# Side-chain replacements in a minibinder against heat-shock protein 15

A tryptophan flanked by lysine and arginine side chains is the most distinctive residue of this site on heat-shock protein 15, a bacterial ribosome-associated protein. The starting binder had 63 residues, with an acidic loop between its second and third helices. All structures and outcomes were computed, with nothing measured in the laboratory.

Target sequence: MSETTRIDKWLWAARFFKTRSLATNAIELGRALQNGQRVKPAHNVKVGDMIEVQQAEQVWQLRVLRILETRGSATIAQTMYEETAESAAKRAKAAEDRKYFREPTAAMTGRPTKRDRRQLDLTHSQD

Starting binder: SELAIFRRLKFMSDDQLLYYLQENYDYFKRIAVALGVVPPSDDDDDDDFDLSTFKRLIARIVQ

Backbone model:
């Protein structure tokens, strides 16, 4: 069992990012903190570290429980960390609030610009 | 249509592009391979299809 691994590899192994390169991109954009600080993708993570990662509109605050350098199942990945109660509550609150502010654009199909005002305003797909 | 999707992507920030690439990785990877932007790979863990390559794919399609 390795004592440390790179934060980009850890985030990928923990299944926060589909590939290691995507984890690296997120870290470079400042979307991951280790113990409250921005770090380089190659920075080492150890058990007990606190990781904060932003994924889309959600922020996860994680305590590192295990160091694995391979990407296993989702069940195995969930053993690598423990989300703080504050983080879980905050994400639950945000999900509830999104019920009131969610638009019908969840499918990433292309939308016409609002310059297509009249034609699209006449659609009555419901009914 | 796929073209309409890529037209929207062209104007998104790096954070938004990373999100969409992450959420739809296999879809965009298949298109990128079909267009020769990345080589075929059967190992998602180890490919170079990252944000910069995704931007190249978008530019290829929308130009």

Each variant was compared with the baseline, the best design up to that point.

## 1. Q22I

Q22I left predicted affinity about the same. In helix 2, binder Gln22 had hydrogen-bonded to the backbone of target Phe16 and Lys18 and rested against Phe17. Isoleucine cannot form those bonds, but it packed against target Phe17 and Leu22. New contacts with target Leu29 and Arg31 in the shifted pose may also have compensated. The baseline was retained.

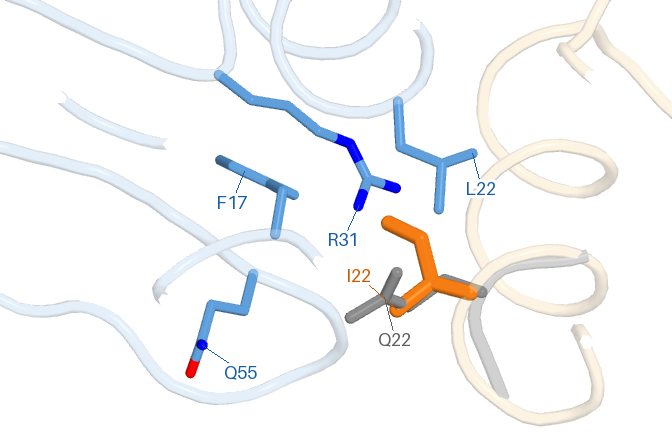
Q22I near target Phe17 and Leu22, with the old binder overlaid on the new pose, the old side chain gray, the new one orange and target residues blue. These views use one predicted model apiece and draw its polar contacts as dashes; the text goes by what most predictions agree on, which may be fewer bonds.

## 2. Q22Y

Q22Y was predicted to destabilize the complex severely. No reliable pose emerged, but a tyrosine ring was plausibly too bulky for the space where glutamine met the target backbone.

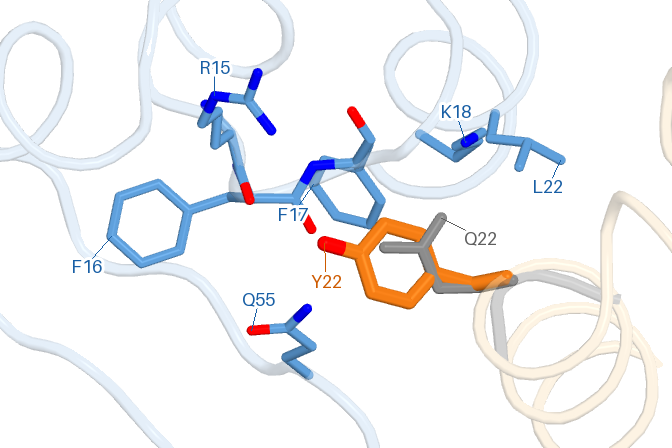
Q22Y overlaid on the earlier pose, near target Phe16, Phe17 and Lys18.

## 3. D15R

Predicted affinity was lower with D15R. Binder Asp15, in helix 2, had formed a salt bridge with target Arg31. The variant could not be placed confidently, and repulsion between the arginines was a likely cause.

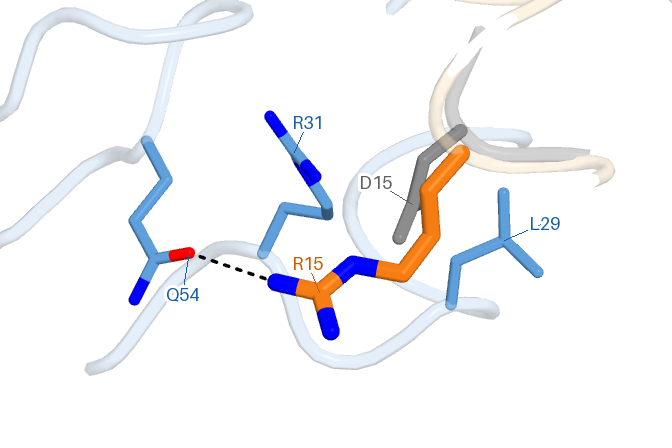
D15R beside target Leu29 and Arg31.

## 4. D15A/N24D

D15A/N24D was expected to make little difference and was not kept. Binder Ala15 gave up the salt bridge to target Arg31. Also in helix 2, Asn24 had packed against target Met108, whereas Asp24 only grazed Thr105 and Thr109. Unless the replacements offset each other, the bridge was dispensable, suggesting that D15R suffered more from adding arginine than from losing aspartate.

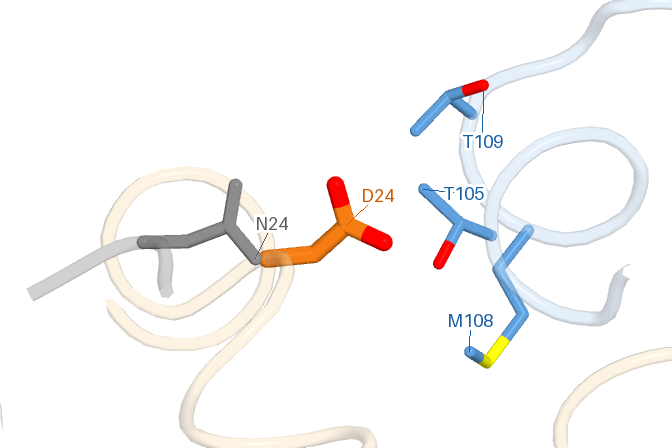
N24D near target Thr105, Met108 and Thr109.

## 5. D26N/F49P

D26N/F49P was expected to hurt badly. Neutralizing binder Asp26 in helix 2 removed the charge that paired with target Lys18. Binder Phe49 had only brushed target Leu22, but proline could have distorted its loop. No dependable pose resulted, and the two effects could not be separated.

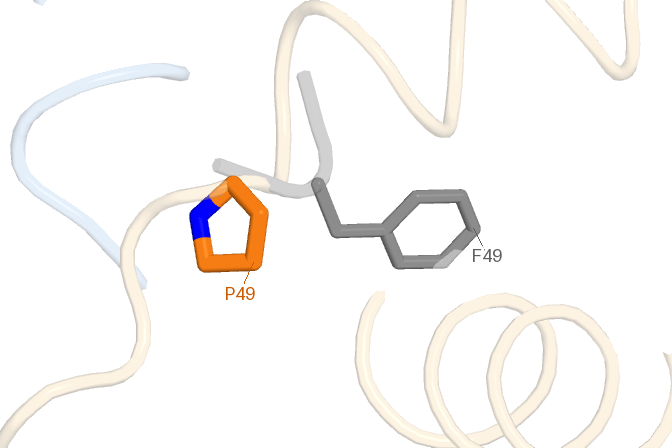
F49P overlaid on the earlier pose, with no target residue close enough to draw.

## 6. L18P/D44V

With L18P/D44V, predicted affinity fell sharply. Binder Leu18 had packed against target Leu22, Asn25 and Ala26, and binder Asp44 in the loop had a salt bridge to target Lys18. Proline tends to break helices and valine carries no charge, so either could explain why the binder no longer docked convincingly.

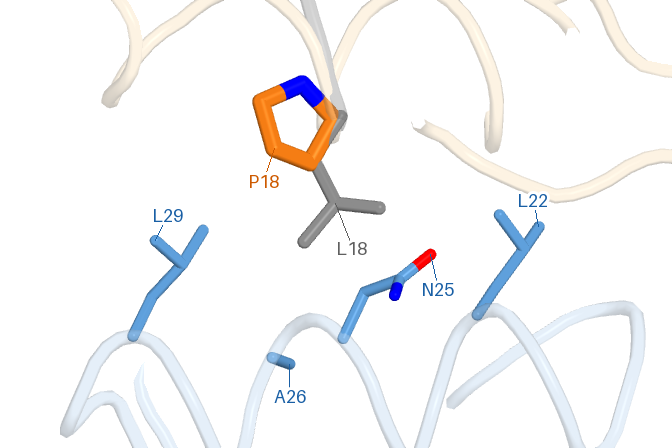
L18P overlaid on the earlier pose, near target Leu22, Asn25, Ala26 and Leu29.

## 7. D50S

D50S was expected to reduce affinity, and it yielded no trustworthy pose. Binder Asp50, at the end of the loop, had made only glancing contact with target Ser21 and Asn25, too little to explain the decline.

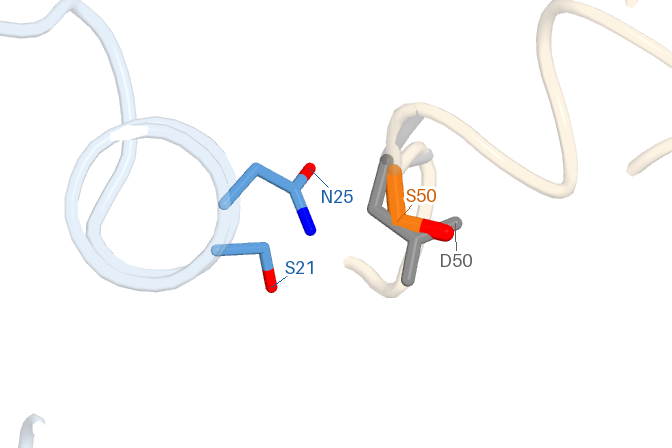
D50S overlaid on the earlier pose, near target Ser21 and Asn25.

## 8. D50N

D50N was predicted to stabilize the complex greatly and became the baseline. Where aspartate had hardly engaged the target, binder Asn50 packed against Ser21 and hydrogen-bonded to it. An amide can both donate and accept hydrogen bonds and reaches farther than serine, which may explain the preference. As the pose shifted, binder Asp44 also gained a hydrogen bond and packing with target Trp12, and binder Arg8 met target Met108.

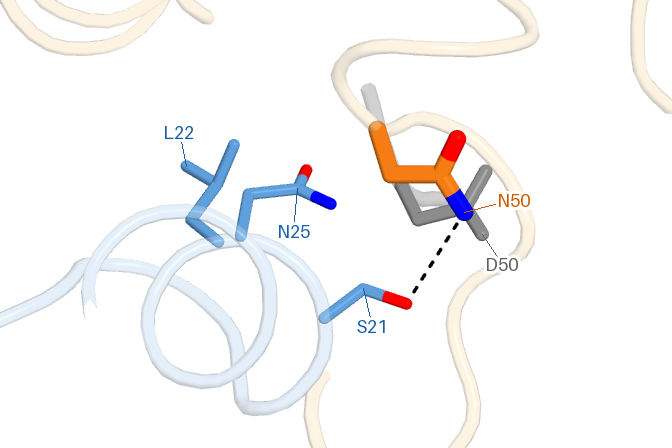
D50N beside target Ser21, Leu22 and Asn25.

## 9. Y25G

Predicted affinity was far lower for Y25G. Binder Tyr25 in helix 2 had covered target Lys18, Thr19 and Leu22. Glycine removes that surface and makes a helix more flexible, and both probably contributed to the lack of a credible pose.

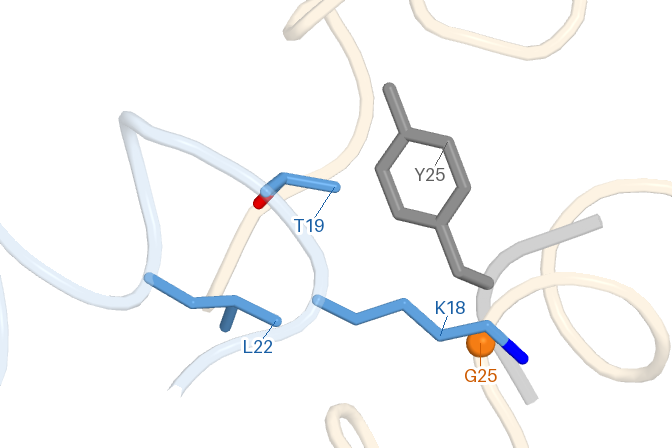
Y25G near target Lys18, Thr19 and Leu22.

## 10. L51M

L51M was expected to reduce affinity substantially. In helix 3, binder Met51 preserved leucine's packing and backbone hydrogen bond with target Asn25, so local contacts did not explain the result. The pose moved, however, separating binder Asp44 from target Trp12 and binder Arg8 from target Met108. Branched leucine may have held the neighboring loop in place better.

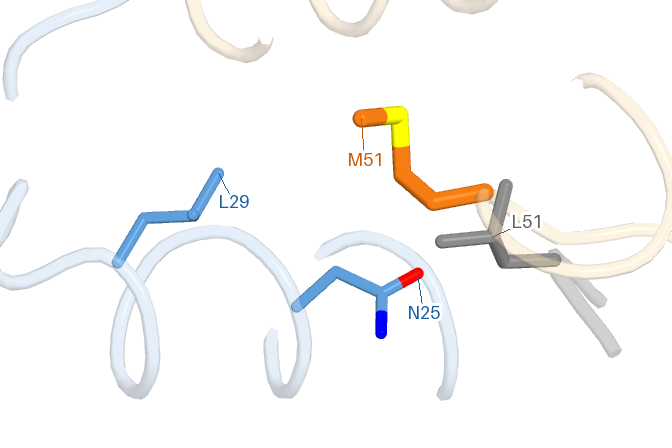
L51M beside target Asn25 and Leu29.

## 11. D45N

D45N was expected to enhance affinity and was carried forward. Binder Asp45, in the loop, had packed on target Trp12 and formed salt bridges with Lys9 and Arg20. Asparagine kept the packing but exchanged the bridges for a backbone hydrogen bond with Arg20. Binder Asp47 gained a hydrogen bond to the backbone of target Ser21, while binder Arg8 left target Met108. A better-seated loop may have outweighed the lost charge pairing.

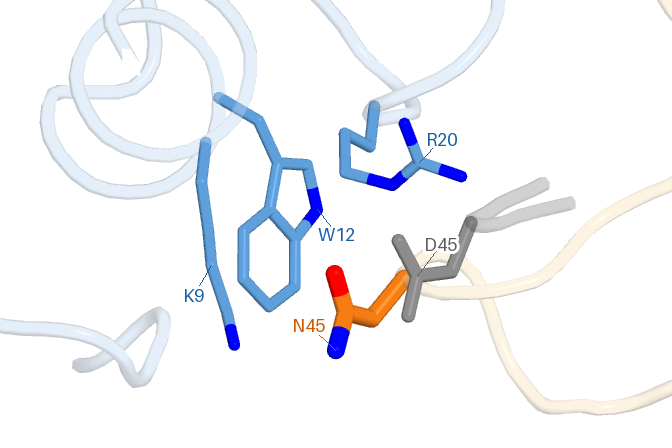
D45N among target Lys9, Trp12 and Arg20.

## 12. Y27F

Y27F had no clear effect on predicted affinity and was not adopted. Binder Tyr27 in helix 2 had rested on target Arg117 and Leu120, whereas phenylalanine found no consistent partner. Binder Ile5 and Tyr20 also lost contact with target Pro112, suggesting that this packing near the target's C-terminus contributed little.

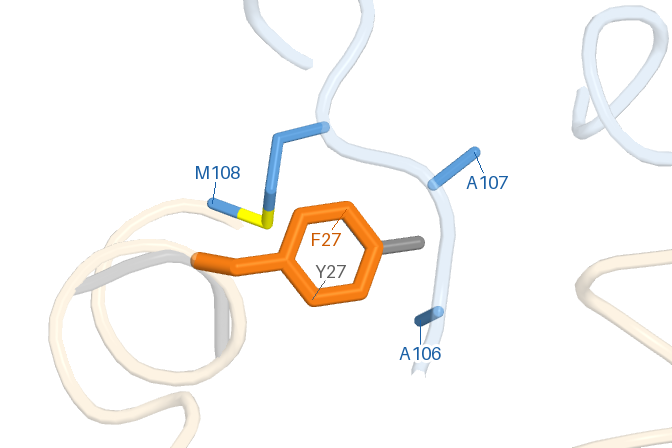
Y27F near target Ala106, Ala107 and Met108, with the old binder overlaid on the new pose.

## 13. Y20W/N45S

Y20W/N45S was predicted to destabilize the complex markedly. Binder Tyr20 in helix 2 had packed on target Arg111 and Pro112 and hydrogen-bonded to their backbone. Tryptophan lost those bonds and lay against Pro112 and Asp116. Binder Ser45 still touched target Trp12 but lost the bond with Arg20, and binder Asp44 left Trp12. Either replacement could have been responsible.

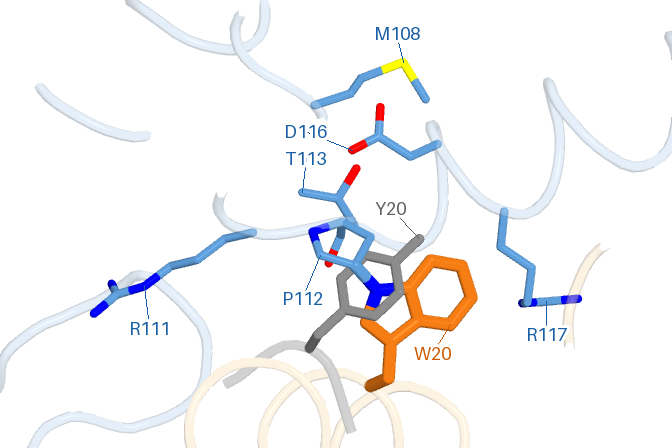
Y20W near target Arg111, Pro112 and Asp116.

## 14. A4D/F28Y

Predicted affinity was essentially unchanged by A4D/F28Y, so the baseline stood. Binder position 4 in helix 1 had no persistent target contact as alanine or aspartate. In helix 2, binder Phe28 had skimmed target Pro112, and tyrosine merely skimmed Gly110 as well. Both positions appeared peripheral.

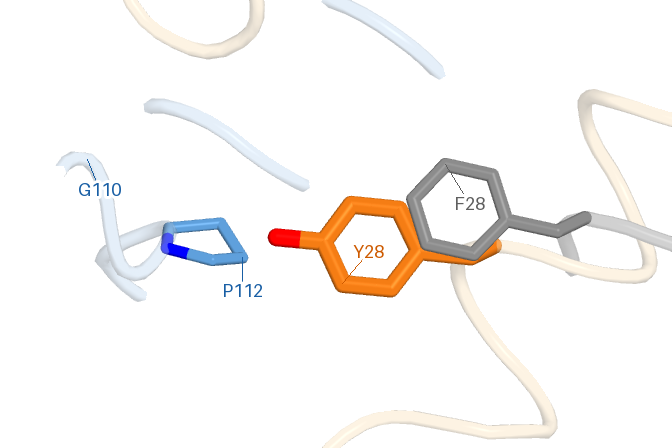
F28Y near target Gly110 and Pro112.

## 15. Q22F

Q22F was expected to hurt considerably. The binder's phenylalanine packed against target Phe17 and Gln55 but lacked glutamine's bonds to the target backbone. In the displaced pose, binder Asn45 also lost its bond with target Arg20. Since isoleucine had been tolerated without glutamine's bonds and tyrosine had not, ring bulk was the likelier problem.

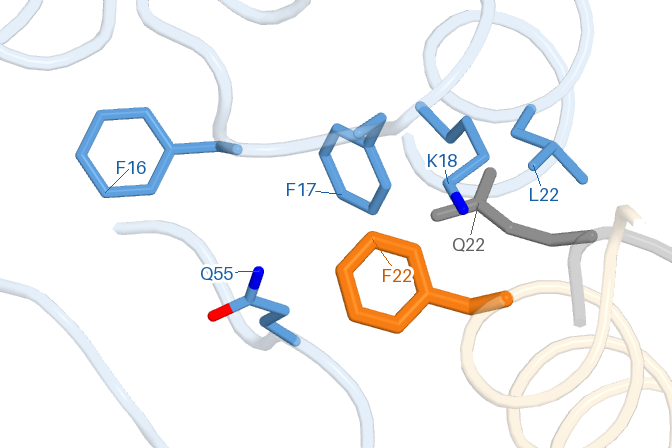
Q22F beside target Phe16, Phe17, Lys18 and Gln55.

## 16. Y20I/N50S

Y20I/N50S gave much lower predicted affinity. Binder Ile20 lost tyrosine's contacts with target Arg111 and Pro112, and binder Ser50 lost asparagine's hydrogen bond to target Ser21. Binder Asp44 again left target Trp12. The outcome agreed with serine's earlier showing at position 50, although Y20I may have contributed.

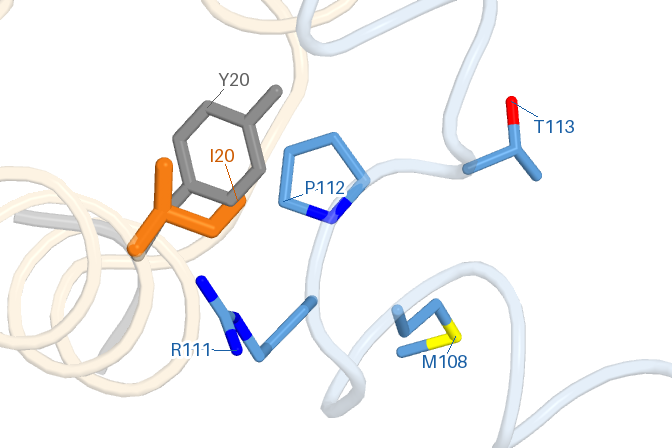
Y20I near target Met108, Arg111 and Pro112.

## 17. Q22N/N45E

Q22N/N45E was expected to help and became the baseline. Binder Asn22 kept glutamine's bonds to the backbone of target Phe16 and Lys18 and its packing on Phe17, and added contact with target Leu22. Binder Glu45 stayed against target Trp12 and traded the backbone bond with Arg20 for salt bridges to Lys9 and Arg20. Glutamate's extra reach might accommodate those bridges better than aspartate had, but neither replacement was tested alone. Binder Tyr20 also moved to target Pro104 and Thr105.

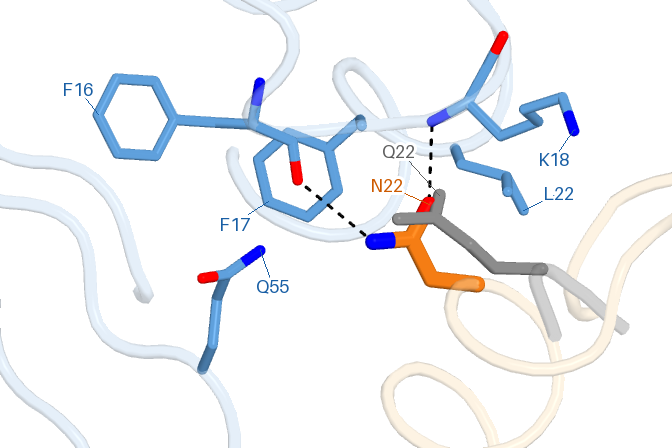
Q22N beside target Phe16, Phe17, Lys18 and Leu22.

## What the target favored

The best design carried Q22N/D45E/D50N relative to the start, and its predicted affinity was far higher.

Final binder: SELAIFRRLKFMSDDQLLYYLNENYDYFKRIAVALGVVPPSDDDEDDDFNLSTFKRLIARIVQ

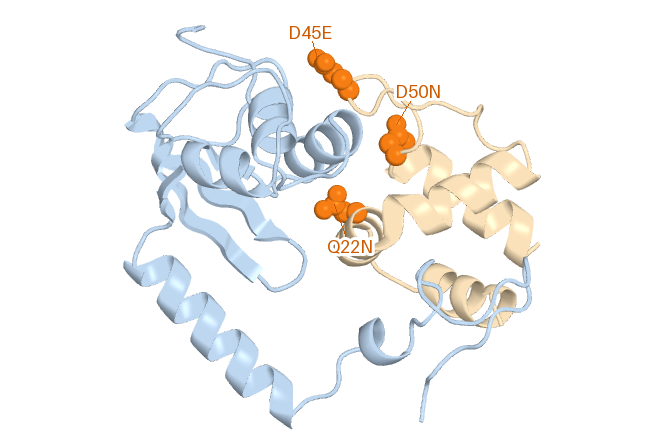
The final complex, with the target pale blue, the binder pale orange and side chains that differ from the start as orange spheres.

The predictions favored an interface carried by binder helix 2 and the acidic loop. In the helix, Leu18 and Tyr25 supplied hydrophobic surface around target Leu22, and Asp26 paired with target Lys18, although only Tyr25 was tested alone. Position 22 suited an amide able to bond with the target backbone, and tolerated isoleucine.

In the loop, the clearest preference was for Asn50 against target Ser21, followed in sequence by leucine rather than methionine at 51. The best designs placed binder Asp44 on target Trp12, with asparagine or glutamate at 45 facing target Lys9 and Arg20.

The predictions argued against aromatic rings at binder position 22, arginine at 15, glycine at 25 and serine at 50. Prolines at 18 and 49 and replacements of Tyr20 were also disfavored, but were seen only alongside other changes.